Editing a nanobody against a VapB-type antitoxin

The target is a VapB-type antitoxin from Moraxellaceae, and the sequence used here may be just one domain of the protein. Its site is a mostly helical stretch in which acidic and basic side chains surround a hydrophobic patch. All structures and binding effects described here are computed, and none has been measured.

Target sequence: MAKVYKIRDDEVDSIKEALMKFVIEKKVLMKESDVIHALIKYHLKNLKAEEVIKYREEVLDKID

The binder is a nanobody (VHH) of 123 residues. Residues are numbered sequentially along each chain, without an antibody numbering scheme.

Starting nanobody: QVQLQESGGGLVQAGGSLRLSCTTSGLTVRPLGMSWFRQAPGEEREFVGAIWFSLEETDYADSVKGRFTISRDNAKNTFYLQMNSLKTEDTAVYYCAAGVYSDATGTPQIGYWGQGTQVTVSS

This is the structural model for those sequences.
């Protein structure tokens, strides 16, 4: 079952830029969603809990 | 009307330096990034380097890494290509380019090109 998440505007900008960079490099059509799925597939396993906490504090202004 | 205008090209001796400028006008949205490409006679246009505004990084083709540096002046809508240690194989017309994203197609592309500026490196 699919689930929808909101991505912050500044994060969308970064995804679009990464997409442009990859298309220039490989000359292959890609979608924004392909970048997100690849991050999850190949890099989520390397994400540390302390990085999530840091993001919450520094970007979301939350106290953990 | 969107316009990209390169300047700073010319004739230079091998080992020398040049700085190219690209001035933008008429852009209604911030482009994804700004790129430099070059084309030598009889060859396809090749990527030289790019600056990515949101990612805050620069990328370079292997052939120019360590010799070329891209920068921008935040106040002037101008970005630069500093070319050091020039070689005769750097001889080409240099183009600046602006990347755009189409929400309608969900794809990025080079949306705007400059007219080009000639760089000639003599031995």
């Amino acid at each position: 079952m699919a689930k929808v998440y909101k991505i912050r505007d500044d994060e969308v900008d970064s995804i679009k830029e990464a997409l442009m960079k990859f298309v220039i490099e490989k000359k292959v059509l890609m979608k924004e969603s392909d970048v997100i799925h690849a991050l999850i597939k190949y890099h989520l396993k390397n994400l540390k809990a302390e990085e999530v906490i840091k993001y919450r504090e520094e970007v979301l202004d939350k106290i953990d | 009307q969107v316009q990209l205008q390169e300047s700073g090209g010319g004739l230079v001796q091998a080992g020398g330096s040049l700085r190219l400028s690209c001035t933008t006008s008429g852009l209604t949205v911030r482009p994804l990034g700004m790129s430099w490409f070059r084309q030598a006679p009889g060859e396809e246009r090749e990527f030289v380097g790019a600056i990515w505004f949101s990612l805050e990084e620069t990328d370079y083709a292997d052939s120019v890494k360590g010799r070329f540096t891209i920068s921008r002046d935040n106040a002037k809508n101008t970005f630069y290509l500093q070319m050091n240690s020039l070689k005769t194989e750097d001889t080409a017309v240099y183009y600046c380019a602006a990347g755009v994203y189409s929400d309608a197609t969900g794809t990025p592309q080079i949306g705007y090109w400059g007219q080009g500026t000639q760089v000639t490196v003599s031995s």

On the target, the site runs along the helix from D10 to E25 and on to L29, in a loop, and E32, also helical. In the starting model, the nanobody's CDR1 meets D13, K16, E17 and M20. CDR2 lies along the helix from D10 to I24, framework residue F47 rests on I24, and CDR3 reaches K16, L19, M20, V23 and E32. Every edit is made in the nanobody, and each step is compared with the parent sequence, meaning the best design up to that point.

Step 1 is W52Y+G99L, and computed binding goes up. In CDR2, W52 lies against the target's E17, M20, K21 and I24, and the smaller tyrosine keeps these contacts except for I24. In CDR3, G99 only grazes M20, whereas leucine packs against both M20 and I24. Elsewhere, the nanobody's D59 loses its hold on target K21, salt bridge included, and S54 loses a hydrogen bond to the backbone of target S14. Leucine may help by covering hydrophobic surface that glycine leaves open, but the edits arrive together and neither can take the credit alone. Both enter the parent sequence.

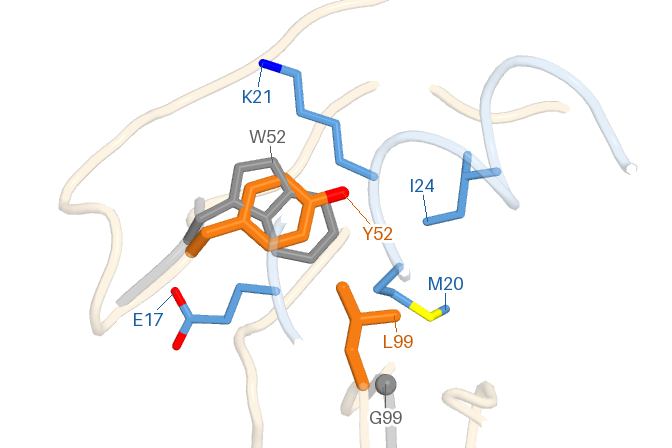
W52Y+G99L beside target E17, M20, K21 and I24, with old side chains in gray, new ones in orange and target residues in blue. Throughout, dashed lines are the polar contacts of just the one model drawn; a bond that most other predictions lack is treated as absent in the text.

Step 2, S54A in CDR2, is predicted to be harmless, with no clear gain either. Serine and alanine both sit against the target's D13 and hydrogen bond to E17 through the backbone. Neither interaction needs a hydroxyl, which probably explains the tolerance. The parent sequence keeps serine.

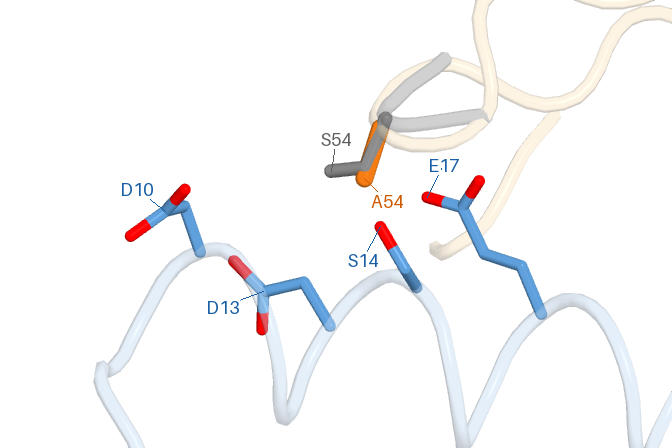
S54A with target D10, D13, S14 and E17.

Step 3 makes L32V in CDR1, and predicted affinity is much lower. Leucine nestles among the target's K16, E17 and M20, where it can meet the methionine and the nonpolar stems of the charged residues. The valine variant has no reliable bound model, so its contacts cannot be read. Valine is shorter and branches next to the backbone, and it may fail to fill the same space. Leucine stays.

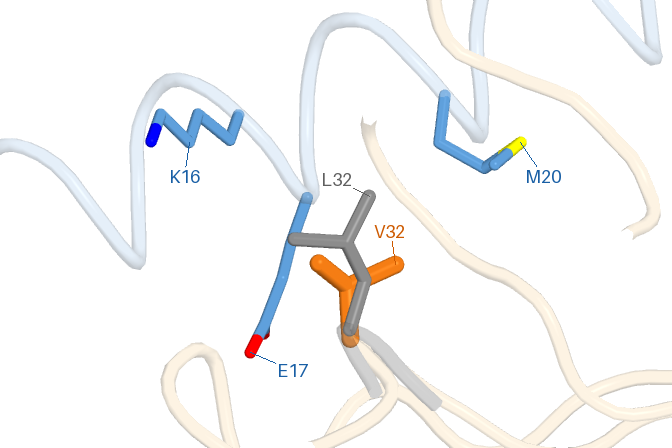
L32V with target K16, E17 and M20.

In step 4, G106R in CDR3 outperforms the parent sequence in silico. Neither the glycine nor the arginine makes a consistent contact with the target, so the contacts do not explain the gain. Replacing glycine could restrict the loop's motion, and the added charge could act at a distance, but both ideas are conjecture. R106 is carried forward.

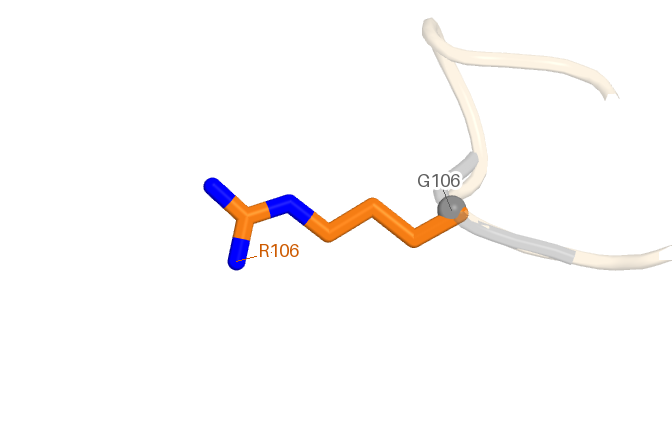
G106R, with no target residue near enough to be drawn.

With L55M in step 5, computed binding holds level. Like leucine, methionine at this CDR2 position lies on the target's S14, E17 and A18 and hydrogen bonds to E17 through its backbone. The nearby F53 of the nanobody loses its own backbone bond to E17, at no evident net cost. A flexible hydrophobic side chain of similar size seems to serve equally well here, and the edit is not adopted.

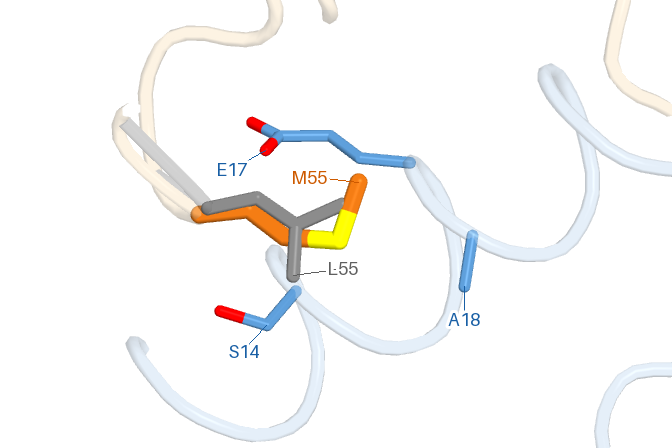
L55M with target S14, E17 and A18.

Step 6 repeats S54A, now alongside R106, and it scores about even with the parent sequence. In this background, the serine hydrogen bonds to the target's S14 and to the backbone of D10. Alanine gives up those bonds, but it touches D13 and S14 and retains the backbone bond to E17. The serine's extra bonds appear to be worth little, perhaps because water can satisfy the same groups. S54 remains.

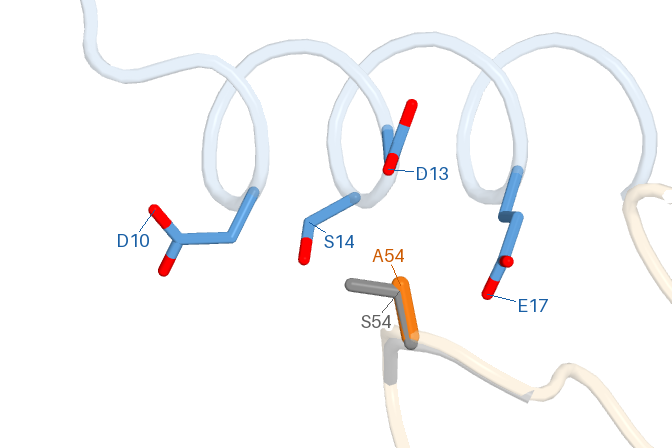
S54A in the R106 background, with target D10, D13, S14 and E17.

Step 7, L32F, is predicted to be very harmful. Leucine's contacts with the target's K16, E17 and M20 have no dependable counterpart in the variant, whose placement on the target is uncertain. Phenylalanine is hydrophobic too, but it is larger and flatter. Together with the valine result, this suggests that position 32 depends on shape as well as on nonpolar character. The edit is dropped.

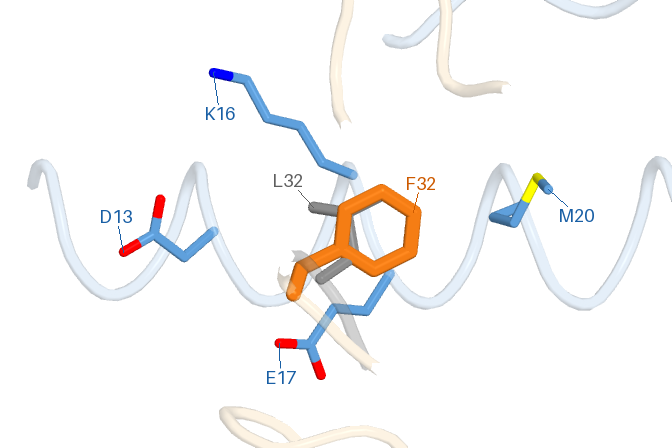
L32F with target D13, K16, E17 and M20.

For Y52L in step 8, computed binding goes down sharply. The tyrosine ring spans the target's E17, M20 and K21, while the leucine variant yields no trustworthy complex. A broad aromatic face can cover the methionine and the stems of its charged neighbours at once, which a smaller aliphatic group probably cannot. The parent sequence keeps Y52.

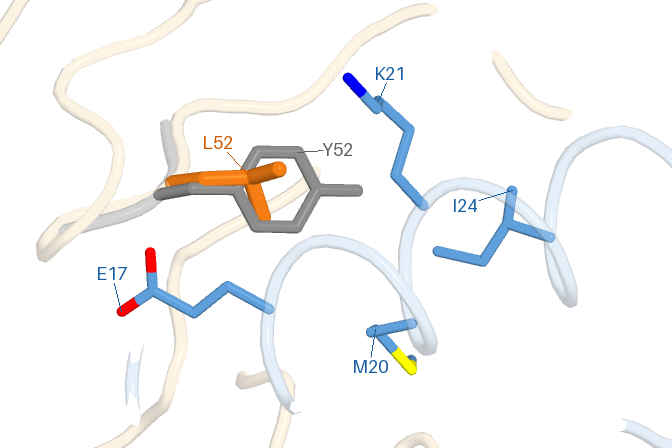
Y52L with target E17, M20, K21 and I24.

Step 9 is Y52S, which scores far below the parent sequence. Serine retains a hydroxyl but has nothing to replace the ring that lies on the target's E17, M20 and K21, and no convincing binding arrangement emerges. A hydroxyl this close to the backbone seems to be no substitute for the ring's surface. The edit is discarded.

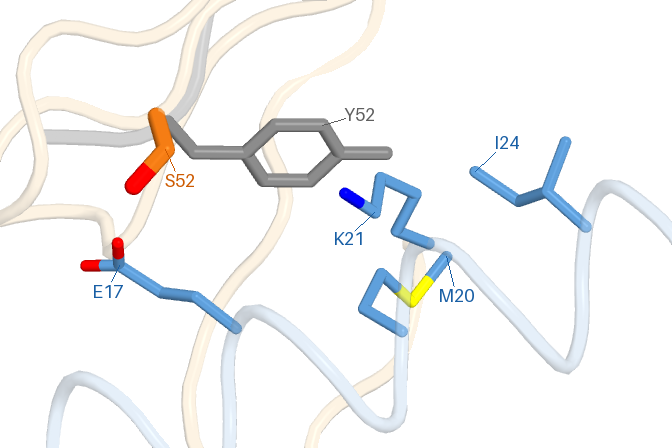
Y52S laid onto the earlier design's pose, with target E17, M20, K21 and I24.

Step 10 makes E57D in CDR2, and predicted affinity is essentially unchanged. Glutamate forms a salt bridge with the target's K21, and so does the shorter aspartate. Lysine is long and flexible, so it can presumably reach a carboxylate at either distance. The parent sequence stays with E57.

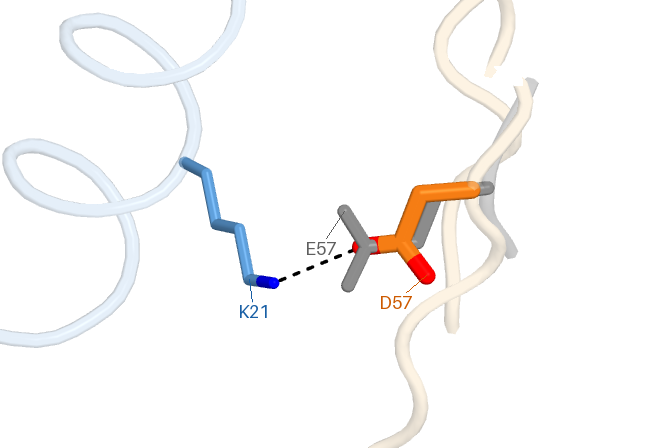
E57D with target K21.

In step 11, Y52V underperforms in silico by a wide margin. The tyrosine's packing against target E17, M20 and K21 again gives way to a model too uncertain to interpret. Leucine, serine and valine differ in polarity and branching, but all are smaller than tyrosine and lack its ring, which is the likeliest common cause. Tyrosine is retained.

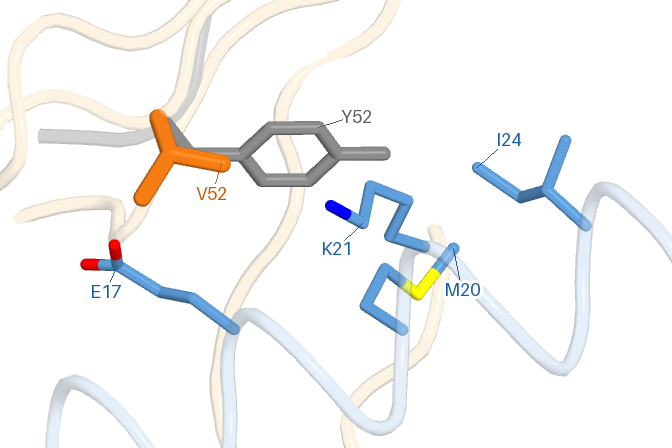
Y52V laid onto the earlier design's pose, with target E17, M20, K21 and I24.

Step 12, F53K in CDR2, lowers computed binding. Phenylalanine hydrogen bonds to the target's E17 through its backbone, whereas lysine hardly contacts E17 despite their opposite charges. The nanobody's S54 trades its bonds to target D10 and S14 for one to E17, and P108 picks up target V23. Since F53 also lost its backbone bond in step 5 without a predicted penalty, that bond is unlikely to be the whole explanation. The ring may help hold the loop in shape. F53 is kept.

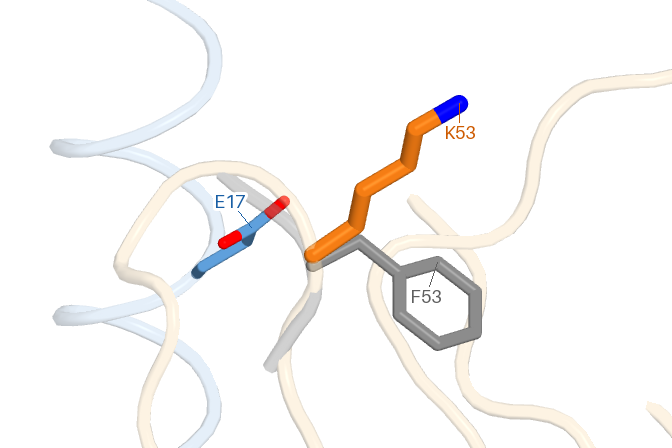
F53K with target E17.

Step 13 combines Y52W+R106G, and the variant scores below the parent sequence. Both edits restore starting residues, leaving L99 as the only change from the start. Tryptophan keeps the contacts with target E17, M20 and K21 and regains I24, while the nanobody's L99 loses I24 and D59 recovers its salt bridge with K21. Position 106 has no consistent target contact with either residue. Undoing the gain of step 4 could account for the decline, so this pair does not show whether tryptophan is any less suitable than tyrosine. Neither reversal is kept.

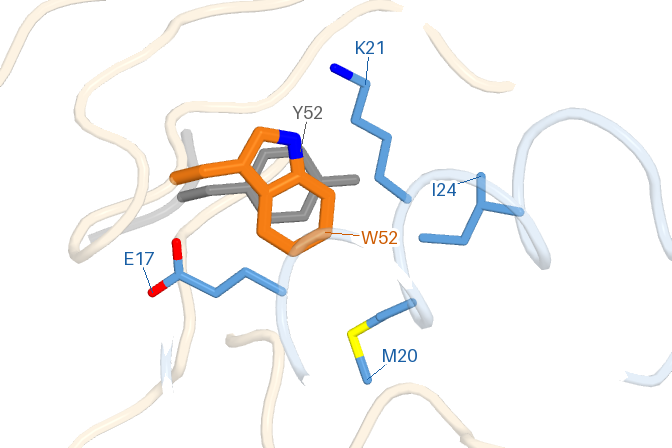
The Y52W edit with target E17, M20, K21 and I24.

With L32Y in step 14, predicted affinity is far lower. Tyrosine retains leucine's contacts with the target's K16, E17 and M20 and extends to D13. The nanobody's P108 gains target V23, but Y52 loses its packing on M20. The bulkier residue may crowd the area around M20 and displace the other ring, so touching more of the target need not mean a better fit. Leucine remains, with both smaller and larger replacements predicted to do much worse.

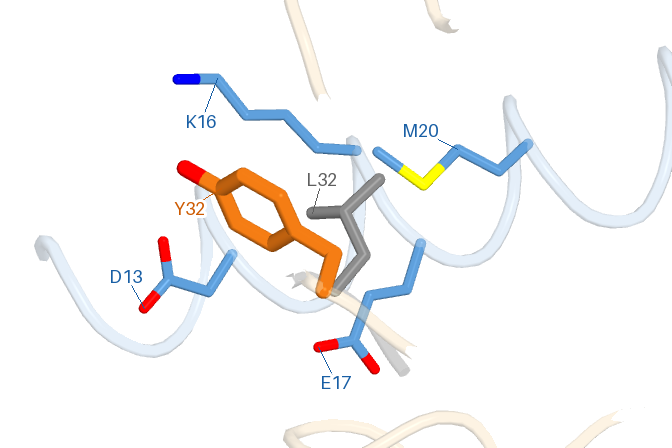
L32Y with target D13, K16, E17 and M20.

Step 15, Y101F in CDR3, is predicted to be neutral. Tyrosine packs against the target's K16 and E32 and hydrogen bonds to E32, and phenylalanine preserves the packing without the bond. The nanobody's R106 now forms a salt bridge with E32, though it also comes near the like-charged K16. The hydroxyl looks dispensable, either because the ring does most of the work or because the arginine compensates. The parent sequence is unchanged.

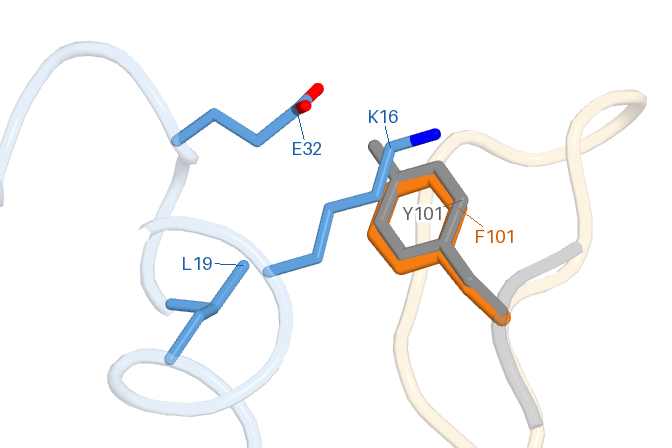
Y101F with target K16, L19 and E32.

Step 16 pairs Y52F+S54H, and computed binding goes down. Phenylalanine covers the target's E17, M20 and K21 just as tyrosine does. Histidine loses the serine's hydrogen bonds to D10 and S14, but it packs against and hydrogen bonds to D13 and E17, with the backbone bond to E17 intact. These new bonds bring no net benefit. Histidine may be too bulky, or the tyrosine hydroxyl may matter in a way the contacts do not show, and the pair cannot separate these possibilities. Both edits are set aside.

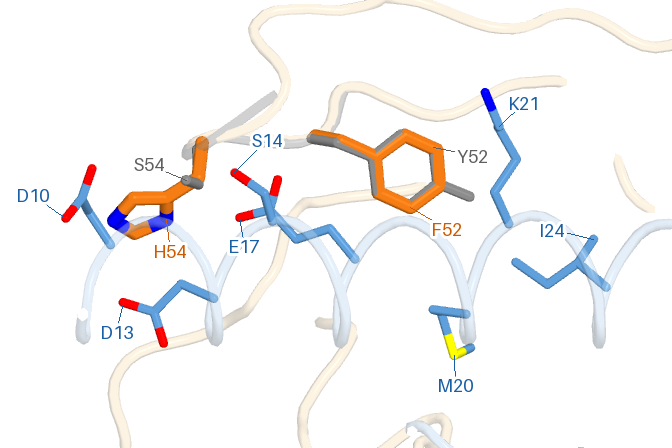
Y52F+S54H with target D10, D13, S14, E17, M20, K21 and I24.

In step 17, L55R is predicted to be harmful. Arginine keeps leucine's packing on the target's S14, E17 and A18 and its backbone bond to E17, but brings a positive charge close to K21. Elsewhere in the nanobody, S54 loses its bonds to target D10 and S14, Y101 stops packing on E32, and T107 gains L29. Because uncharged methionine is tolerated here, repulsion from K21 is a plausible cause. L55 stays.

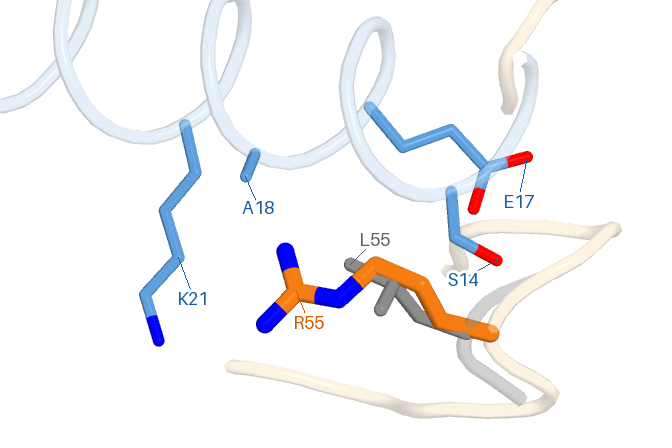
L55R with target S14, E17, A18 and K21.

Step 18 is Y101D, and it underperforms the parent sequence in silico. Aspartate loses the tyrosine's packing on target K16 and E32, along with the hydrogen bond, and puts a negative charge near E32. The nanobody's R30 also loses its salt bridge with target D13, and L99 comes off I24. Phenylalanine is tolerated at this position, so the missing ring and the repulsion are likelier causes than the missing hydroxyl. The edit is not carried forward.

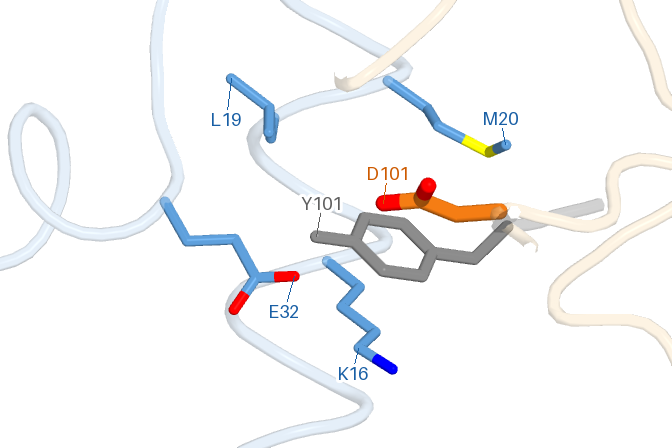
Y101D with target K16, L19, M20 and E32.

For Y101W in step 19, predicted affinity is higher. Tryptophan lacks the tyrosine's hydrogen bond to target E32, but it still packs on K16 and E32 and also reaches L19. Nearby in CDR3, R106 forms a salt bridge with E32 and T107 settles against L29, while L55 loses target A18 and L99 loses I24. The R106 bridge also appears with phenylalanine, without a gain, so the larger ring's reach to L19 is a more plausible explanation, possibly helped by the L29 contact. W101 joins the parent sequence.

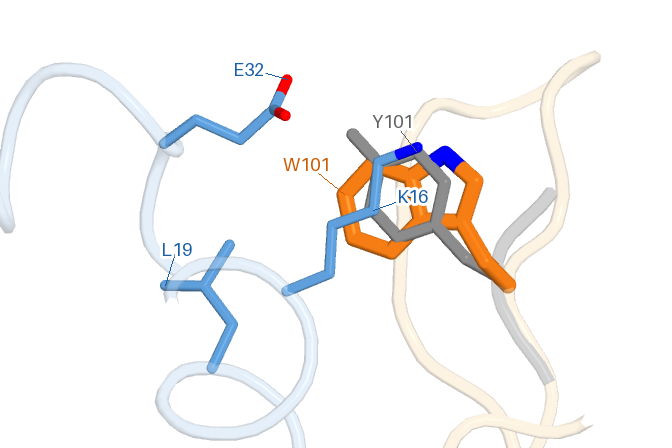
Y101W with target K16, L19 and E32.

The best design overall is W52Y+G99L+Y101W+G106R, which scores far above the starting nanobody in predicted binding. Its modelled interface carries only moderate confidence, so individual contacts should be read with caution.

Final nanobody: QVQLQESGGGLVQAGGSLRLSCTTSGLTVRPLGMSWFRQAPGEEREFVGAIYFSLEETDYADSVKGRFTISRDNAKNTFYLQMNSLKTEDTAVYYCAALVWSDATRTPQIGYWGQGTQVTVSS

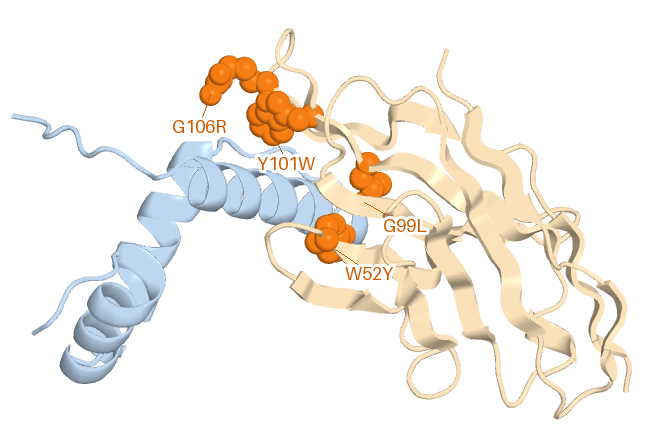
The final complex, with the target in pale blue, the nanobody in pale orange and the side chains that differ from the start as orange spheres.

Against this target, the predictions favor close nonpolar packing around its M20 and along the stems of K16, E17 and K21. Nanobody positions 32 and 52 are the most sensitive of those tried. Position 32 favors leucine, and position 52 favors a large aromatic ring, tyrosine in the best design. L99 and P108 also cover target M20, and F47 covers I24, although their separate contributions are untested. Position 101 favors an aromatic side chain over target K16 and E32, with tryptophan doing best and extending to L19. Arginine is favored over glycine at 106, though its predicted benefit appears before any salt bridge with E32 does.

In CDR2, the backbone of positions 53 to 55 hydrogen bonds to target E17. The predictions favor keeping phenylalanine at 53 and accept serine or alanine at 54, leucine or methionine at 55, and either acidic residue at 57, opposite target K21. They argue against valine or the aromatic residues tried at 32, smaller nonaromatic residues at 52, and lysine at 53. They also disfavor placing like charges together, as with arginine at 55 beside target K21 or aspartate at 101 beside target E32.